A minibinder against a subtilisin inhibitor-like protein

The binder covers a patch of strands and loops on a subtilisin inhibitor-like protein from Antricoccus suffuscus. The strands offer methionine, isoleucine and arginine side chains, while the loops are rich in small residues and exposed backbone. Every structure and binding effect described here is a computational prediction, not a measurement.

Target sequence: MYPTVHIDHFQSPSGNLACMIIDDGSAPSSVRCDVLSHTFTPPQEPPGGCGATGFGSSIALAPGVPARFICAGDTVADPSLPVLAYGTTSVVGTFSCDSKEDGIVCADLGSGHWFRIAKASYSLN

Starting binder, 67 residues: MKIKIIRMTLLQMYNLFKKLKKDYDLEYELLEDPINFVWLQIATHKKTGKETRYYAYTNGTLKIEER

Modelled complex:
């Protein structure tokens, strides 16, 4: 059972992962995590592809929807972000993110959909 | 109808929508897109009833439709 905080924009202790949670009614609800450097092979791009933006470094959830990689031409990473220490959970609205030495796991607590993102691997649900 | 397309980071979009809530009623709809989450934000001005539609893409694109 991890200690819980409520930060909506944070980075991993190494700075290689960053996440942004939106669930305050100001914008559509989501959690997105970016990995800056990864060794895993991303899934195949869907038909149509990402065009001029990148694919394979960003995973997101929306309420009630399975996790998936997304196209990203920007980043949510920033070296000045607060660190979500290993062994800590951040909860914002319906979303929960656990910081672990082997990556970050984010879940939609209402639906049970989740993802894990790390340097060497990922999981989507 | 007037259409504008603006490049804007996810954080910039979030801050824009927070500012809009002061004068607009906002509602949103998640639209199907195979590679992005696309949010349709419908902003209705609290005093005039004027409607503006914002299509927010997670890839840093904001499309604005004004009537």
């Amino acid at each position: 059972m991890y200690p819980t905080v409520h930060i909506d924009h944070f980075q991993s202790p190494s700075g290689n992962l960053a996440c942004m949670i939106i669930d305050d009614g100001s914008a559509p609800s989501s959690v997105r995590c970016d990995v800056l450097s990864h060794t895993f092979t991303p899934p195949q791009e869907p038909p149509g592809g990402c065009g001029a933006t990148g694919f394979g470094s960003s995973i997101a959830l929306a309420p009630g929807v399975p996790a998936r990689f997304i196209c990203a031409g920007d980043t949510v990473a920033d070296p000045s972000l607060p660190v979500l220490a290993y062994g800590t959970t951040s909860v914002v609205g319906t979303f929960s993110c656990d910081s672990k030495e082997d990556g970050i796991v984010c879940a939609d607590l209402g639906s049970g959909h989740w993802f894990r993102i790390a340097k060497a691997s990922y999981s989507l649900n | 109808m007037k259409i504008k397309i603006i490049r804007m980071t996810l954080l910039q979009m979030y801050n824009l929508f927070k500012k809009l809530k002061k004068d607009y009623d906002l509602e949103y709809e998640l639209l199907e897109d195979p590679i992005n989450f696309v949010w349709l934000q419908i902003a209705t001005h609290k005093k005039t009833g004027k409607e503006t539609r914002y299509y927010a893409y997670t890839n840093g694109t904001l499309k604005i439709e004004e009537r």

The binder's first helix lies across target M20, I22 and the loop from D24 to P28, and its own loops reach target R32, R68 and C71. Mutations are always in the binder, and each candidate is made from, and compared with, the best design so far.

1. With Y14R + Y28F + F37P, computed binding goes down. Binder Y14 had rested against target M20, I22 and S26 and hydrogen-bonded to D24. Binder Y28 had met target P28, and binder F37 had covered the target around A60, A62 and R68. The candidate cannot be placed reliably, so lost ring contacts are a plausible cause, but no single mutation can be blamed.

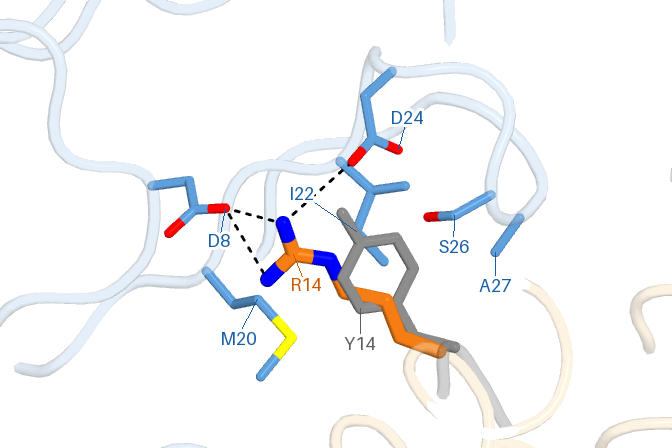
Y14R near target M20, I22 and D24, with the old side chain gray, the new one orange and target residues blue. Here and below, any dashes link polar atoms that lie close in one sampled model; only those that persist from model to model count as bonds in the text.

2. I35A + T58S is favored by the calculation. In the binder's loop, A35 keeps the isoleucine's contact with target P46 and gains a backbone-to-backbone hydrogen bond with C71. Binder position 58 loses its backbone hydrogen bond to target R32, and binder L30 reaches target V65. Smaller side chains may let the main chains approach more closely. Both mutations are carried forward.

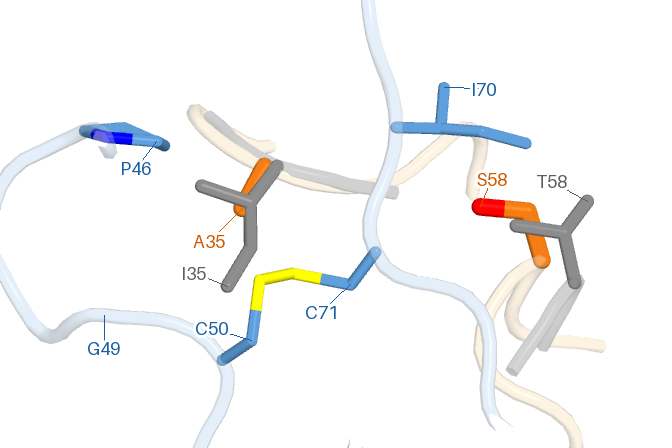
I35A and T58S with target P46, G49, I70 and C71.

3. F17Y + N36S lowers computed binding. Binder F17 had lain against target A27 and P28, and the backbone of binder N36 had bonded to target R68. No dependable pose emerges. The added hydroxyl may suit that nonpolar spot poorly, or serine may alter the loop's shape.

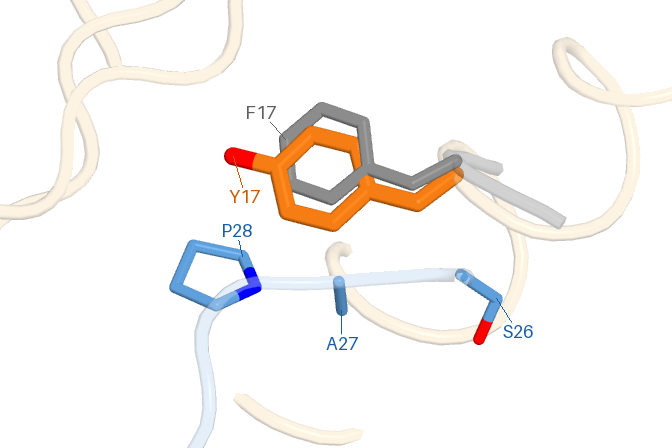
F17Y beside target S26, A27 and P28.

4. The calculation disfavors Y14R + F17S. The binder helix gives up the rings that covered target M20, I22, A27 and P28, and its position becomes uncertain. Arginine could in principle pair with target D24, as the tyrosine hydroxyl did, but neither new residue supplies a flat nonpolar face.

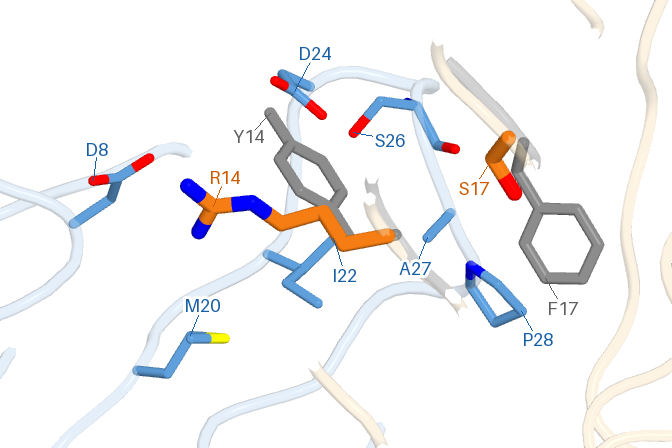
Y14R and F17S with target M20, I22, D24, A27 and P28.

5. Computed binding falls with Y14L + K18N + Y28F, and no trustworthy pose is found. Leucine cannot make binder Y14's hydrogen bond to target D24, nor phenylalanine the one binder Y28 now makes to target S29. Asparagine shortens a binder side chain that touched target S26. Each candidate replacing Y14 has fared worse, though always with other mutations alongside.

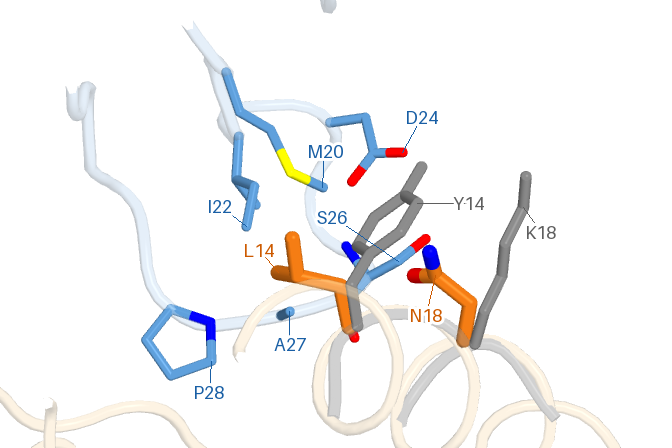
Y14L and K18N laid onto the earlier design's pose, near target I22, D24 and S26.

6. F17P + L26P + D33N is strongly disfavored by the calculation. Binder F17 had contacted target A27 and P28, binder L26 had grazed target S26, and the backbone of binder D33 had bonded to target R68. The arrangement is now unresolved. Proline lacks a backbone amide hydrogen, so placing it in both a helix and a strand may damage the binder's own fold.

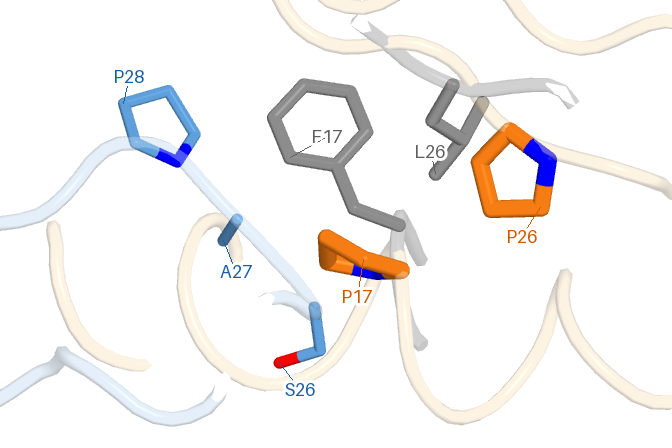
F17P and L26P near target S26, A27 and P28.

7. K21Q + Q41K sends computed binding sharply down. Binder K21 had hydrogen-bonded to the backbone of target G25 and touched S26, while binder Q41 had met target P28. Glutamine may be too short to replace the lysine, or the relocated charge may be unwelcome. Without a credible pose, these explanations cannot be separated.

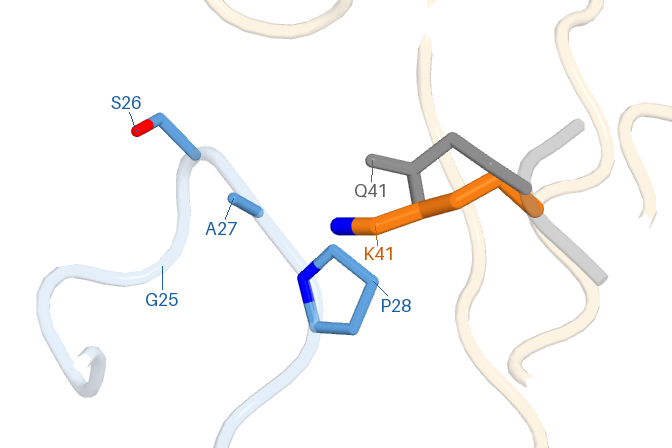
Q41K beside the target loop from G25 to P28.

8. With L10T + Y28M, computed binding goes up sharply. Binder L10 had leaned on target M20 and I22. Threonine keeps its backbone bond to target D74 and adds hydrogen bonds to R32 and D74, suggesting that a small hydroxyl group suits this charged spot. Binder M28 follows the target loop from G25 to P28, where tyrosine had met P28 and S29. Binder P34 gains a backbone bond to target R68, while binder F17 leaves target A27 and P28. The credit belongs to the pair, and both are kept.

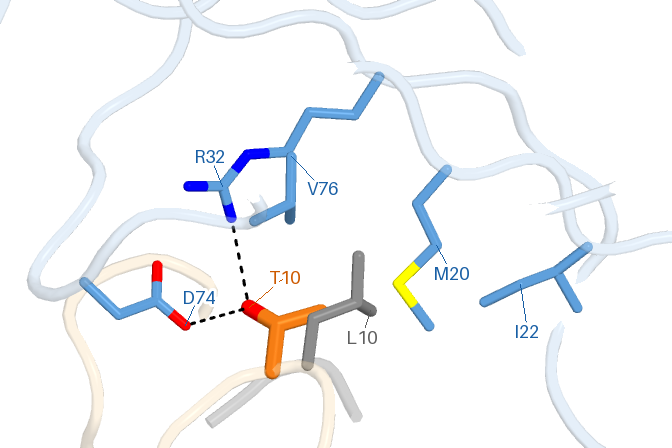
L10T with target M20, I22, R32 and D74.

9. The calculation favors M28V + F37E + Q41V. Binder V28 retains contact with target A27 and P28. Binder E37 touches only target I70, giving up the phenylalanine's broad coverage, and binder V41 loses the glutamine's bond to the backbone of target S26. Meanwhile, binder F17 and L26 settle against target S26, and binder K21 bonds to the backbone of target D24. A better seat on this loop may outweigh the losses, though the contacts do not fully explain the gain. All three mutations are carried forward.

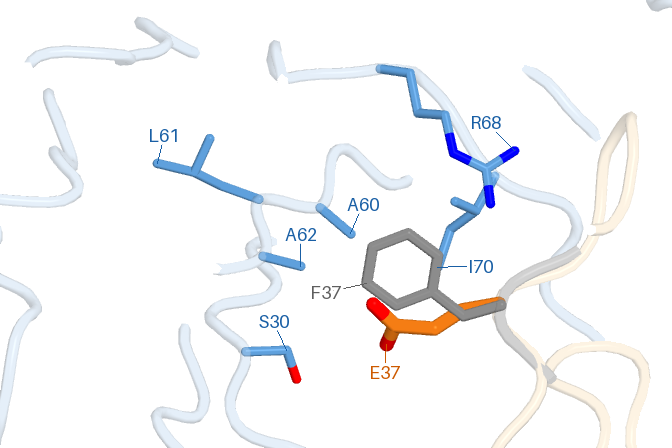
F37E with target A60, A62, R68 and I70.

10. L26M + P34L + A35E brings a large drop in computed binding. Binder E35 loses the alanine's backbone bond to target C71 and its contact with P46. Binder L34 loses the proline's backbone bond to target R68, and binder M26 only skims target G25 and S26. The bonds from binder T10 to target R32 and binder K21 to target D24 also disappear. Binder E37 gains a salt bridge with target R68, but this apparently cannot offset a loosened interface.

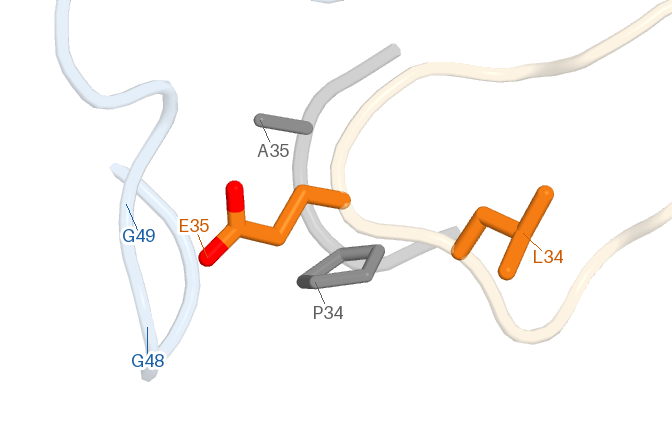
A35E and P34L near target G48 and G49, with the old binder laid onto the new pose.

11. F17Y + L26A is heavily disfavored by the calculation, which cannot settle on a pose. Both binder residues had pressed against target S26. Alanine removes much of the leucine's surface, and tyrosine adds a polar tip to the ring, so either could disturb the fit around this serine.

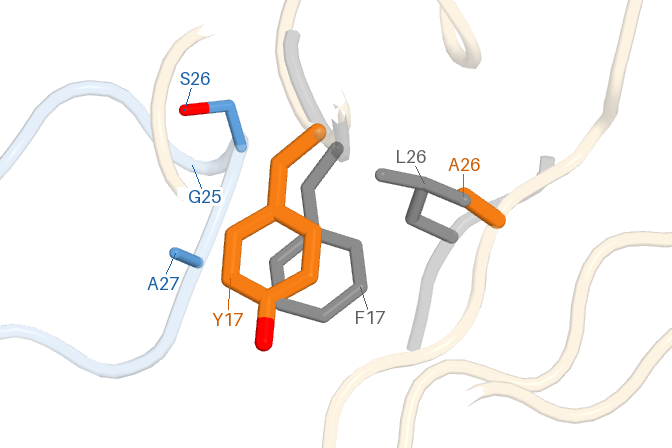
F17Y and L26A beside target G25, S26 and A27.

12. Computed binding drops steeply with K18R + K21T + V28I, leaving no reliable placement. Binder K18 had only brushed the target, but binder K21 had bonded to the backbone of target D24, a reach threonine is unlikely to match. Isoleucine enlarges the binder side chain against target A27 and P28. Size alone is a doubtful explanation there, since methionine was accommodated earlier.

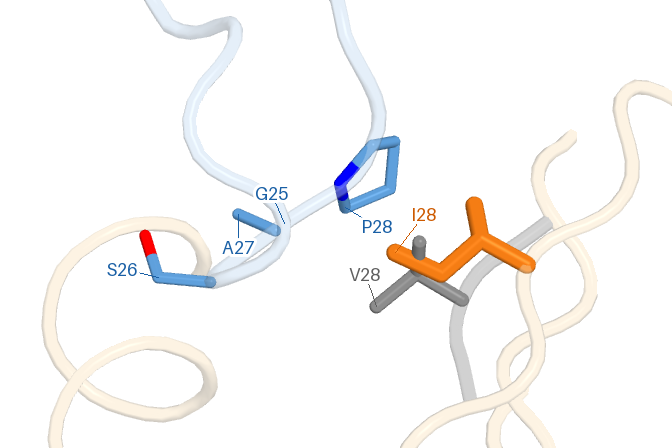
V28I against target A27 and P28.

13. A35G + S58L is disfavored by the calculation. Binder G35 keeps the backbone bond to target C71 but loses the methyl group's contact with P46 and G49. Binder S58, by now bonded to the backbone of target C71 and G73, gives way to a leucine that makes only glancing contact. The backbone bonds from binder D33, P34 and N36 to target R68 vanish. A salt bridge from binder E37 to that arginine again appears without an overall gain.

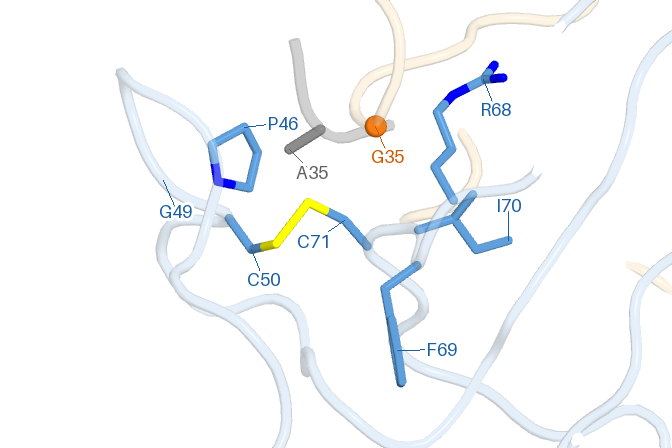
A35G with target P46, G49, R68 and C71.

14. With L11D + N59D, computed binding goes far down. Binder L11 had touched target H9, and binder N59 had touched target T53. The new contacts cannot be read with any certainty. Carboxylates are costly to remove from water, and two more of them may also be repelled by a target carrying several nearby aspartates.

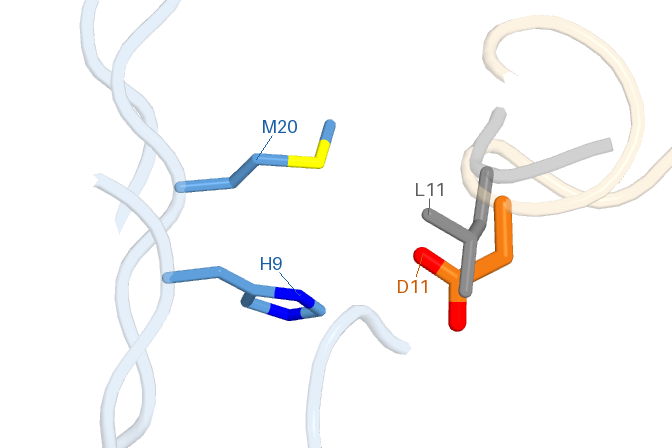
L11D laid onto the earlier design's pose, near target H9 and M20.

15. The calculation strongly disfavors W39V + L40F and yields no convincing pose. Binder W39 had spanned target I22, A27 and P28, whereas binder L40 had scarcely reached P28. Valine cannot cover the area of an indole ring, making that loss the likelier cause, although the larger residue at 40 could also disturb the binder's fold.

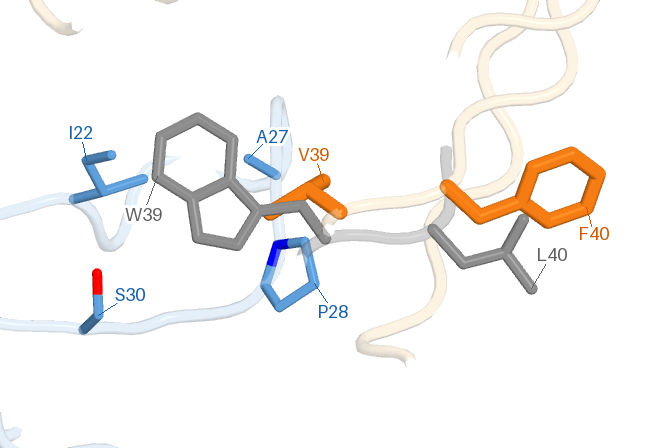
W39V and L40F with target I22, A27, P28 and S30.

16. E29D + A35I takes computed binding down. Binder position 29 remains on the fringe of target P28. Binder I35 keeps the backbone bond to target C71 and extends its contacts to C50 and F55, while binder N36 loses touch with C71. The contacts do not clearly explain the decline, but touching more of the target evidently need not improve the prediction.

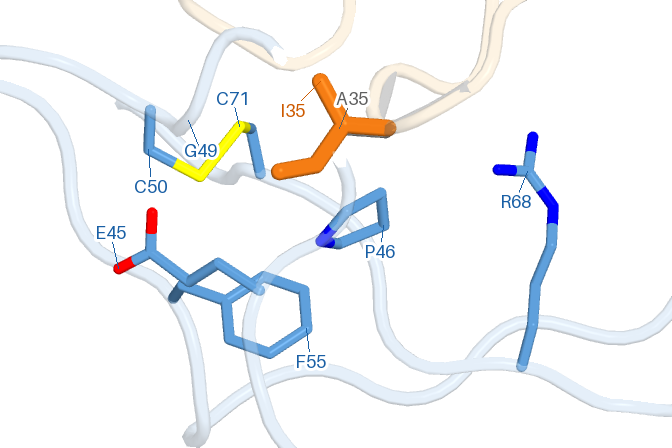
A35I among target P46, G49, C50, F55 and C71.

17. K18L + V28E is disfavored by a wide margin, and the binder's location is left in doubt. Binder K18 had been peripheral to target D24 and S26, while binder V28 had sat against target A27 and P28. Glutamate brings a charge to nonpolar side chains that cannot pair with it, a plausible cost, though the two mutations are not tested separately.

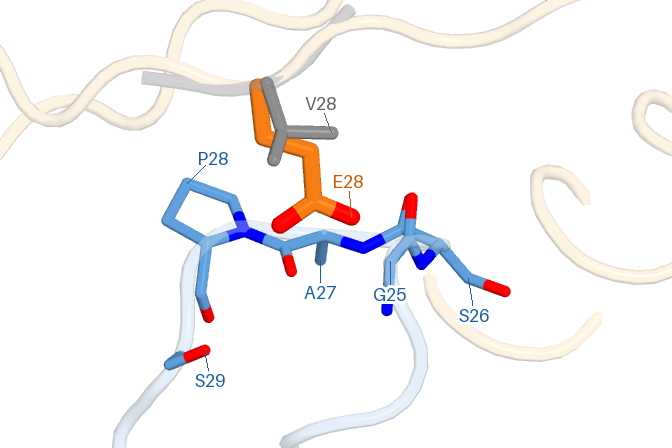
V28E laid onto the earlier design's pose, beside target A27, P28 and S29.

The best design overall is candidate 9, which differs from the start by L10T + Y28V + I35A + F37E + Q41V + T58S. Its computed binding is far above that of the starting binder, and its interface is predicted with confidence.

Final sequence: MKIKIIRMTTLQMYNLFKKLKKDYDLEVELLEDPANEVWLVIATHKKTGKETRYYAYSNGTLKIEER

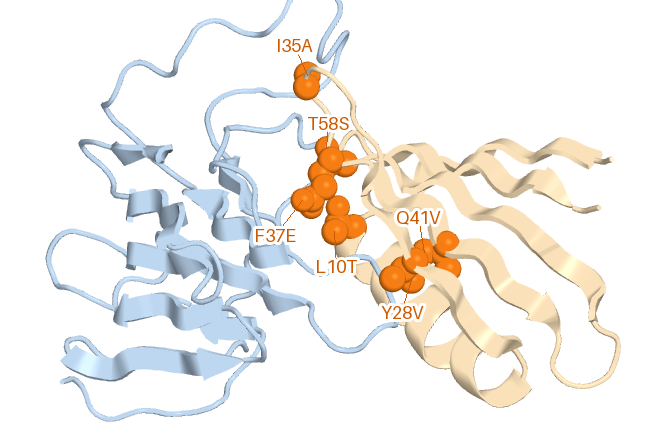
The final complex, with the target pale blue, the binder pale orange and side chains that differ from the start as orange spheres.

The predictions favor a binder that combines nonpolar cover on one part of this target with close hydrogen bonding on another, although grouped mutations make each single preference an inference. Around target I22 and the loop from D24 to P28, they favor aromatic binder residues Y14, F17 and W39, with Y14 also bonding to target D24. Alongside these belong nonpolar side chains at binder positions 11, 26 and 28, and the long reach of binder K21 to the target backbone.

Near target R32, C71, G73 and D74, the predictions favor small hydroxyl-bearing residues, binder T10 and S58. Alanine at binder position 35 fits beside target P46 and G49, in a loop whose backbone bonds to target R68 and C71. Binder position 37 does not need a large ring.

The changes to avoid, by these predictions, are stripping the rings from binder positions 14, 17 and 39, shortening K21, adding acidic residues at 11, 28, 35 or 59, and putting proline in the helix or strands. Extra bulk at 35 or 58 also accompanies lower computed binding, and a salt bridge to target R68 appears to be no substitute for the loop's backbone hydrogen bonds.